A nanobody against L-dopachrome isomerase

The starting nanobody sat against a helix and neighbouring loops of L-dopachrome isomerase from Globisporangium ultimum. All structures here were computed, and every verdict on binding is a prediction, not a measurement. Numbering runs sequentially along each chain, without an antibody scheme.

Target: MPFVHVSSNVPKAVVNTANAIRTLSKSLSLALDRPEPAVMVKLSLDQSMLFAGSDAPCAFVHIRSIGKIDMERNPKTVQSLTATVTEVLGVPADRVFMNLDDIAASNWGAQGTTVDKLQI

Starting nanobody: EVQLVESGGGLVQAGGSLRLSCAASGFTFSIKIMTWYRQAPGKEREWVAAIYKNGIAMYADSVKGRFTISRDNSKNTVYLQMNSLKPEDTAVYYCNVGLVNEGGIALSYWGQGTQVTVSS

Backbone model:
């Protein structure tokens, strides 16, 4: 169950939001080798953000997934998602940062229960 | 090959004006954001202004009201009109763009810089 949240101080007015969220969804699905129907995307623009003492355009990405987060996969996932954020928001790569969290199925809620209790 | 070429720097007396230009070439897609930075001797690089493809501009507090950023999308050129110059504006001015190269890698490109010197 992949989830990505992108936060940025980029103004919403300069972004095609519908295209951006769809592009992020496809990118995460491909990067994690997970079906796109299982992907959720959240995009927060116009945020108050500071990096290196500067409010120049920047972005923070938080990726959460049940599995597919490990030392072997992560460099390519980071590369792909950084490229996608640069493409859809115009933020330079050196001002895009992210965390990747591997979530246990018992800690992921879906359909009013935990994923470890669903037949999937 | 992606190239960024700054020009328009020079020596000017306090209260004077300069107009910087940066021409970007070597790519086939439109740049979403073009940015000016500056670096004074012994200081860290400082963000100055950014302009999005639709003409929305952002400025550092230190230059608001004195500097104006603009762009010509047909030439992939960004301009920085600097008015009411002060000795503290003395720095090398760099332009910056974020791009995704042919290999799908997000990169940040910098020009060589142009020197601005403001004498008191």
């Amino acid at each position: 169950m992949p989830f990505v949240h992108v936060s940025s101080n980029v103004p919403k007015a300069v972004v095609n939001t519908a295209n951006a969220i769809r592009t992020l969804s496809k990118s995460l699905s491909l990067a994690l080798d997970r079906p796109e129907p299982a992907v959720m995307v959240k995009l927060s623009l116009d945020q108050s953000m500071l990096f290196a003492g500067s409010d120049a355009p920047c972005a923070f990405v938080h990726i959460r997934s049940i599995g597919k987060i490990d030392m072997e996969r992560n460099p390519k996932t980071v590369q792909s998602l950084t490229a996608t954020v640069t493409e859809v928001l115009g933020v330079p790569a050196d001002r895009v940062f992210m965390n990747l969290d591997d979530i246990a199925a018992s800690n992921w809620g879906a359909q009013g229960t935990t994923v470890d209790k669903l037949q999937i | 090959e992606v190239q960024l070429v700054e020009s328009g720097g020079g020596l000017v007396q306090a209260g004077g004006s300069l107009r910087l230009s940066c021409a970007a070439s070597g790519f086939t897609f439109s740049i979403k954001i073009m940015t000016w930075y500056r670096q004074a001797p012994g200081k860290e690089r400082e963000w100055v202004a950014a302009i999005y493809k639709n003409g929305i501009a952002m400025y550092a507090d230190s230059v608001k009201g004195r500097f104006t950023i603009s762009r010509d999308n047909s030439k992939n050129t960004v301009y920085l009109q600097m008015n009411s110059l002060k000795p503290e504006d003395t720095a090398v001015y760099y332009c910056n763009v974020g791009l995704v190269n042919e290999g799908g890698i997000a990169l940040s490109y910098w020009g060589q810089g142009t020197q601005v010197t403001v004498s008191s």

In CDR1, Lys32 met the target's Glu87, Val88 and Gly90, and Ile33 met its Pro57 and Gly90. Framework Trp47 lay against target Asp55 and Ala56. In CDR2, Ala50 touched target Pro57, Tyr52 covered Val10, Pro11 and Val14, and Asn54 and Ile56 also reached Val14. From CDR3, Val100 and Ala106 rested on the target helix around Ala83 and Thr86.

The first design, M58R+G104L+I105Q, gave a large predicted gain. Arg58 grazed target Pro11, where methionine had grazed Asp55 and Pro57. Leu104 brushed target Gln79 as well as Ala83, while position 105 still only skimmed Gln79. Binder Ser108 gained a hydrogen bond to target Asp94, and Lys32 lost its packing against Glu87. No single change could be credited, and all three were kept.

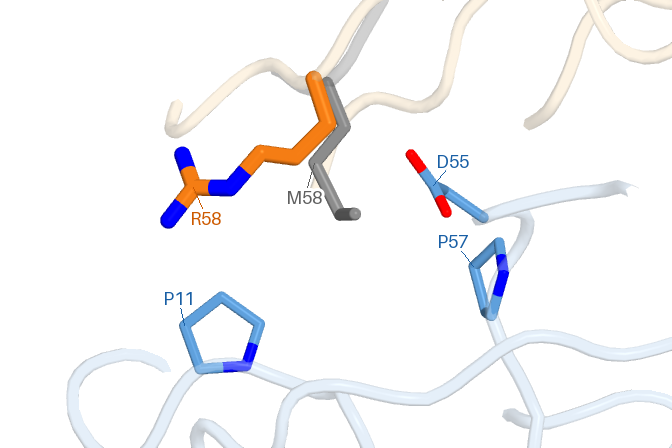
M58R near target Pro11, Asp55 and Pro57, with the old side chain gray, the new one orange and target residues blue. Here and below, any dashes link polar atoms that lie close in one sampled model; a bond that most other predictions lack is treated as absent in the text.

V97T+Q105I brought a further predicted gain and was carried forward. Thr97, like valine, just reached target Pro92. The restored Ile105 settled against target Gln79 more fully than glutamine had, while binder Tyr52 gained contact with Pro57 and Ala106 with Ala83. Closer nonpolar packing may explain the result.

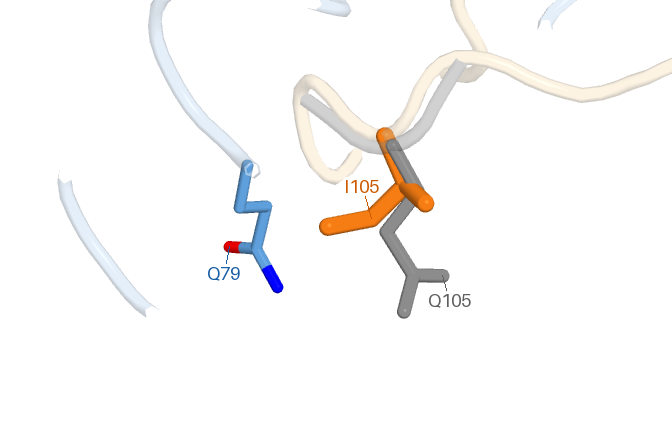
Q105I beside target Gln79.

N54L+L104F also produced a predicted gain, becoming the best design so far. Leu54 only brushed target Ala13 and Val14, where asparagine had rested against Val14, and binder Ile56 lost contact with Pro11. However, Phe104 lay against target Ser80 and Ala83, where leucine had merely grazed Ala83. Those small helix residues plausibly leave room for a flat ring, although this change was not isolated.

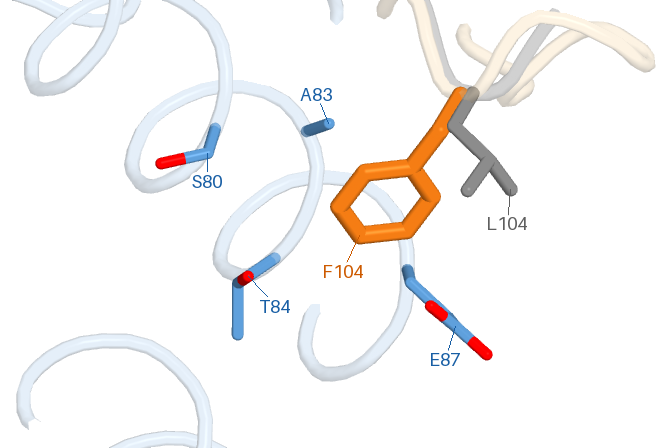
L104F with target Ser80, Ala83, Thr84 and Glu87.

T97A+G98A caused a large predicted loss. Position 97 gave up its light touch on target Pro92, while Ala98 pressed against that proline, where glycine had skimmed Thr86, Gly90 and Pro92. Binder Lys32 and Phe104 added contacts with Glu87 and Thr84, but Ala106 lost Ala83. Even a methyl group at 98 may have shifted CDR3. Neither change was kept.

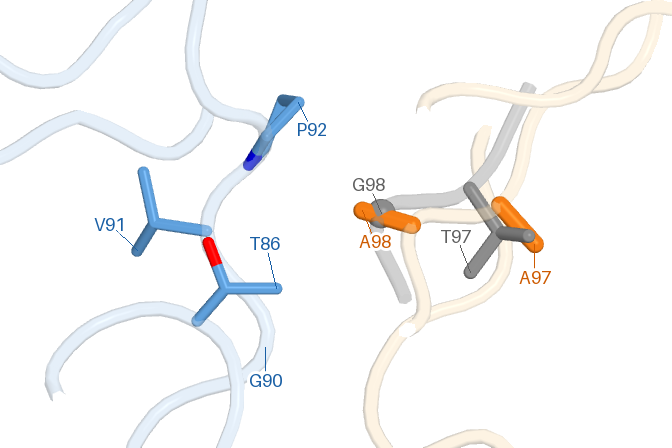
G98A and T97A with target Thr86, Gly90, Val91 and Pro92.

With I33M+Y52M the predicted loss was again large, and the nanobody could not be placed reliably. Ile33 had covered target Pro57 and Gly90, and Tyr52 had spanned Val10, Pro11, Val14 and Pro57. Flexible methionines perhaps could not reproduce those firmer shapes, and the pair was dropped.

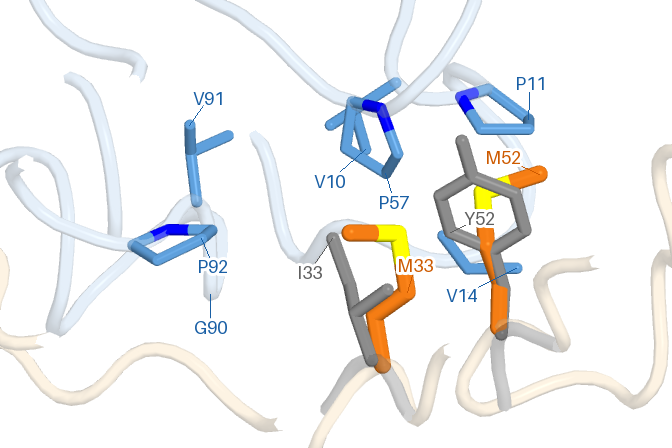
Y52M and I33M, laid onto the earlier pose, with target Val10, Pro11, Val14, Pro57 and Gly90.

I33L+K53R was set aside after a large predicted loss. Leu33 kept isoleucine's contacts with target Pro57 and Gly90, but Arg53 only grazed Val14, which lysine had lain against. Binder Tyr52 lost Pro57, while Lys32 gained packing against Glu87. These modest shifts do not fully explain the result.

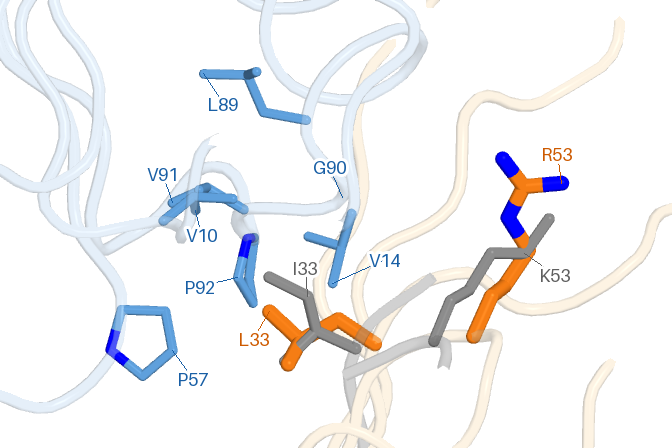
I33L and K53R with target Val10, Val14, Pro57 and Gly90.

For K53F+F104Q, a large predicted loss came with an uncertain pose. The pair removed lysine's contact with target Val14 and the ring over Ser80 and Ala83, either of which could have mattered. The best design so far stood.

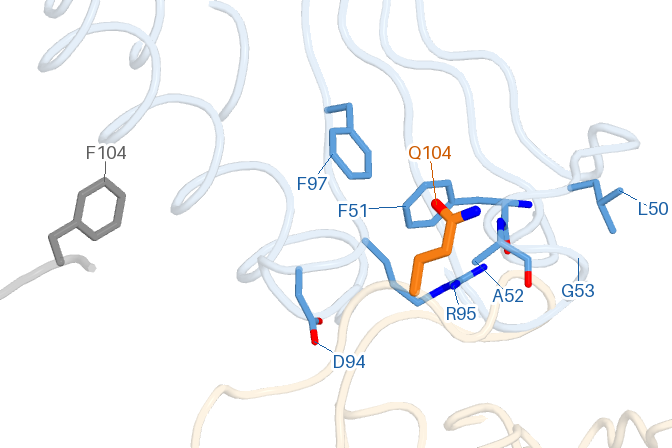
F104Q, laid onto the earlier pose, with target Phe51, Asp94, Arg95 and Phe97.

L54T+I105L+S108N led to a large predicted loss and was discarded, with no dependable placement. The original residues had only light contacts: Leu54 with target Ala13 and Val14, Ile105 with Gln79, and Ser108 with Pro92 and Asp94. These offer little explanation.

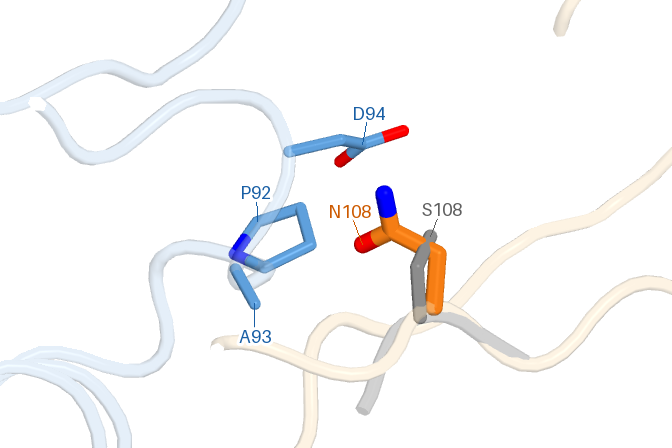
S108N, laid onto the earlier pose, with target Pro92, Ala93 and Asp94.

A large predicted loss followed Y52A+F104Y+I105A too, leaving the pose unresolved. Alanine removed the ring over the target's Val10 loop and shortened the side chain near Gln79, while tyrosine added a hydroxyl to the ring that had faced Ser80 and Ala83. Lost packing seems a likely cause, and none was retained.

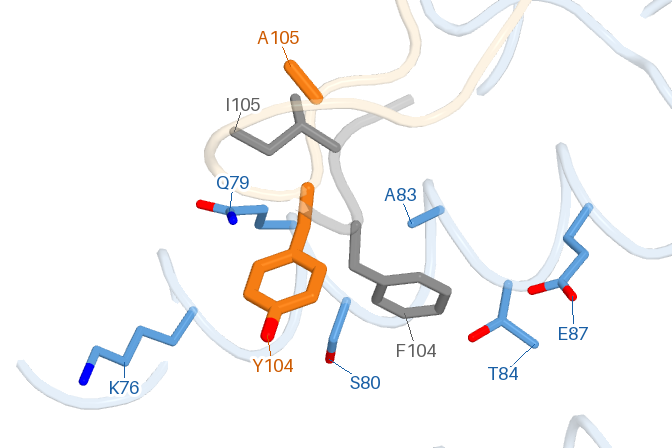
F104Y and I105A, laid onto the earlier pose, with target Gln79, Ser80 and Ala83.

R58M+S108F showed a large predicted loss, without a credible pose, and was dropped. Arg58 had only brushed target Pro11, and methionine there had allowed a pose in the starting design. Suspicion therefore falls somewhat more on the bulky Phe108, replacing a serine beside target Pro92 and Asp94.

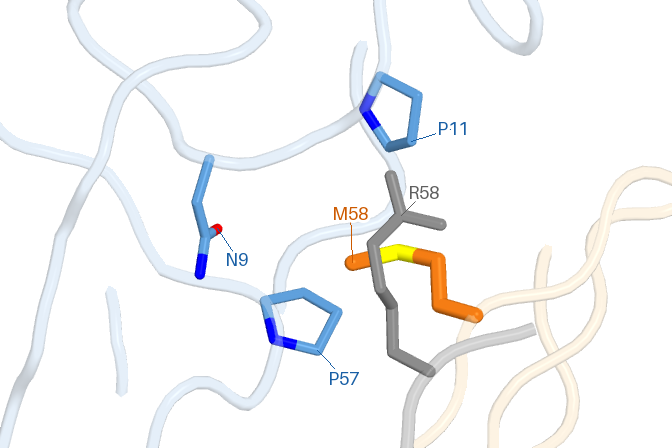
R58M with target Asn9, Pro11 and Pro57.

N96D+I105D likewise went no further, with a large predicted loss and no settled placement. Asn96 had skimmed target Pro92, and Ile105 had skimmed Gln79. Two new carboxylates near a surface bearing Asp94 might have been repelled, or been costly to strip of water.

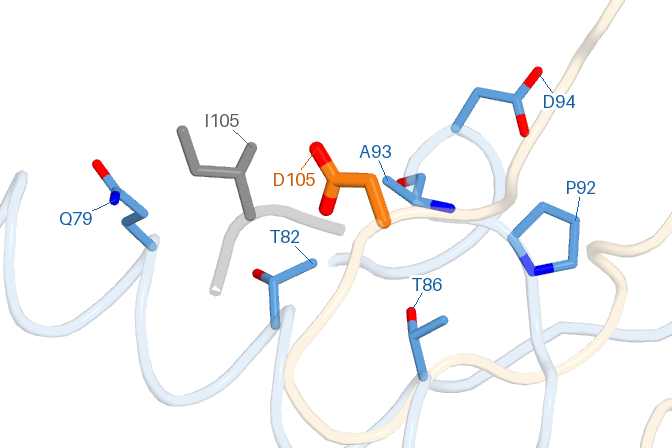
I105D, laid onto the earlier pose, with target Gln79, Thr82 and Asp94.

K32R+I33T+E102R resulted in a large predicted loss and an unreliable pose, so it was not kept. Lys32 had hydrogen-bonded to the backbone of target Glu87, and threonine offered less nonpolar surface than Ile33 had given Pro57 and Gly90. Glu102 had made no consistent contact, so the role of its charge reversal is unclear.

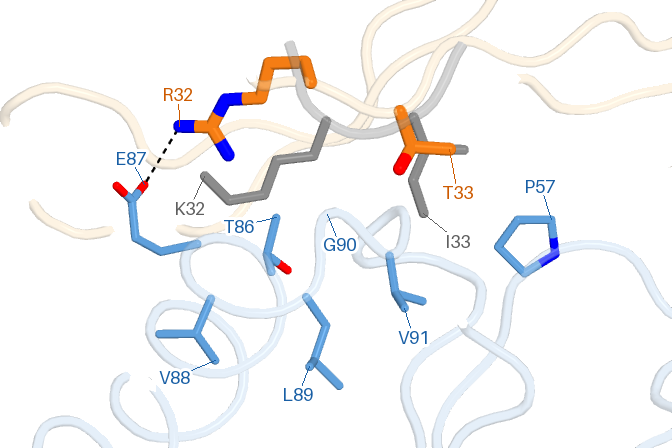
K32R and I33T with target Pro57, Glu87, Val88 and Gly90.

The outcome for G98T+S108K was a large predicted loss, with the binder's position uncertain. Both changes enlarged small residues that had lain near target Pro92, suggesting crowding. Any attraction between lysine and target Asp94 did not rescue the pair, which was dropped.

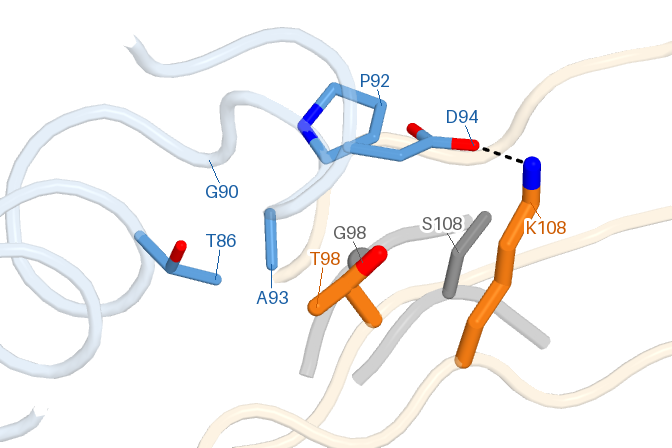
G98T and S108K with target Thr86, Gly90, Pro92 and Asp94.

Y52I+G98L was discarded on a large predicted loss, again lacking a trustworthy pose. Isoleucine may not span target Val10, Pro11, Val14 and Pro57 as tyrosine did, and leucine added bulk where glycine had approached Thr86, Gly90 and Pro92.

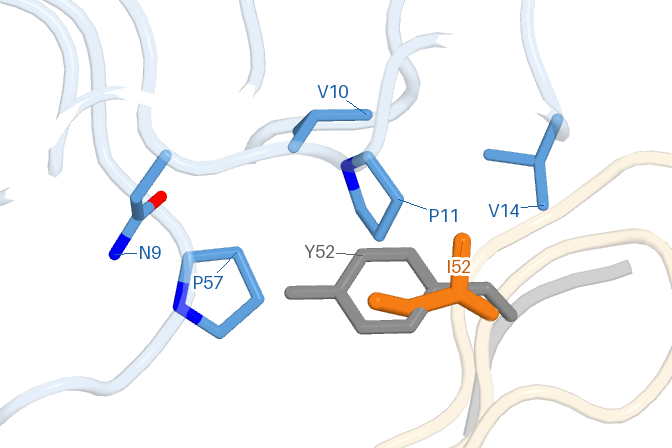
Y52I, laid onto the earlier pose, with target Val10, Pro11, Val14 and Pro57.

A106I+S108T gave a large predicted loss and no clear docking, leaving the best design so far unchanged. Ala106 had nestled against target Thr82, Ala83 and Thr86, with Ser108 near Pro92 and Asp94. Branched side chains may have been too wide for this close approach.

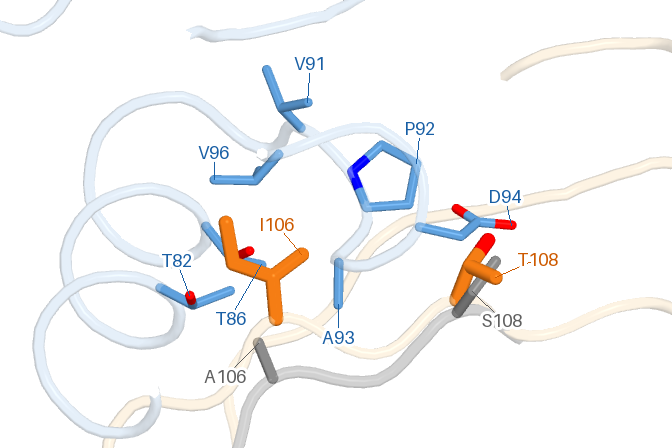
A106I and S108T, laid onto the earlier pose, with target Thr82, Thr86, Pro92 and Asp94.

From I33W+Y52W came a large predicted loss, and the complex could not be modelled with confidence. Both original residues had touched target Pro57, so two tryptophans may have competed for space there. Neither was carried forward.

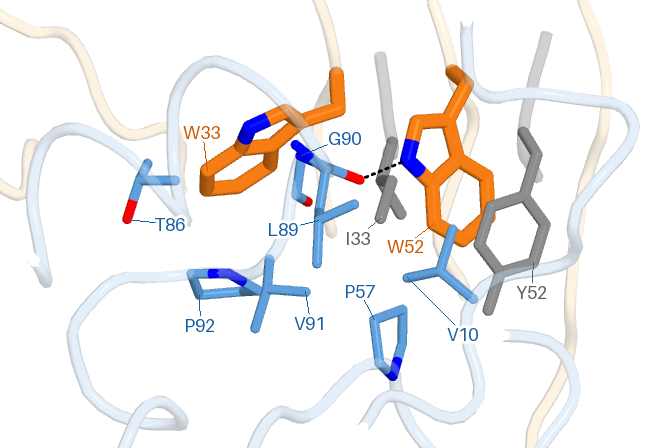
Y52W and I33W with target Val10, Pro57 and Gly90.

K32R+F104G suffered a large predicted loss and was dropped. Arg32 hydrogen-bonded to the backbone of target Thr86 instead of Glu87, without lysine's packing against Val88 and Gly90. Gly104 only grazed Ala83, where the ring had covered it and Ser80, and binder Ala106 lost Ala83 too. A weaker hold on the helix could account for this.

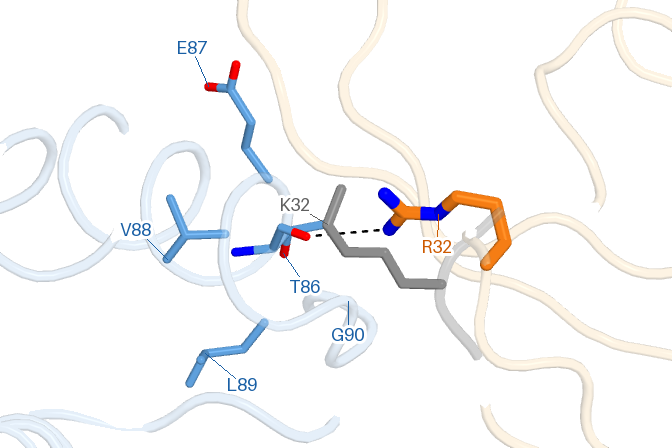
K32R with target Thr86, Glu87, Val88 and Gly90.

A50V+R58N+A106T registered a large predicted loss, with no reliable pose. It enlarged the alanines that had fitted against target Pro57 and the helix, and shortened the side chain near Pro11. Crowding is plausible, though the changes cannot be separated.

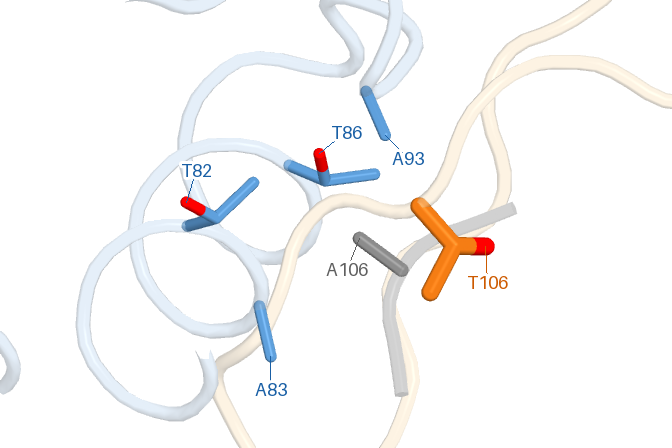
A106T, laid onto the earlier pose, with target Thr82, Ala83 and Thr86.

The best design overall was the third, carrying N54L+M58R+V97T+G104F relative to the start. It represented a large predicted gain, with moderate confidence in the modelled interface.

Final nanobody: EVQLVESGGGLVQAGGSLRLSCAASGFTFSIKIMTWYRQAPGKEREWVAAIYKLGIARYADSVKGRFTISRDNSKNTVYLQMNSLKPEDTAVYYCNTGLVNEGFIALSYWGQGTQVTVSS

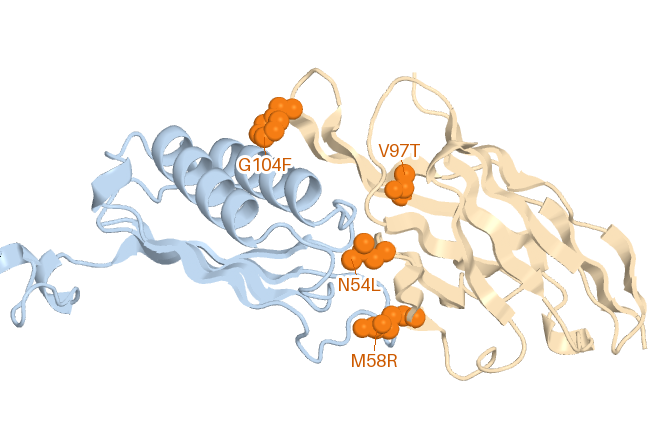
The final complex, with the target pale blue, the binder pale orange and side chains that differ from the start as orange spheres.

The predictions favor a closely fitted, mostly nonpolar binder surface. Over the target's Val10, Pro11, Val14 and Pro57, they favor Tyr52, supported by Lys53 and Ile56 at Val14 and by Ile33 and a small Ala50 at Pro57, with Trp47 against Asp55 and Ala56. Along the target helix, they favor a Phe104 ring over Ser80 and Ala83, a compact Val100 and Ala106 around Ala83 and Thr86, and Lys32 bonding to the Glu87 backbone. They argue against enlarging binder positions 50, 98, 106 and 108, replacing Ile33 or Tyr52, or adding acidic residues at 96 and 105. Since changes always came in groups, each single-position preference remains an inference.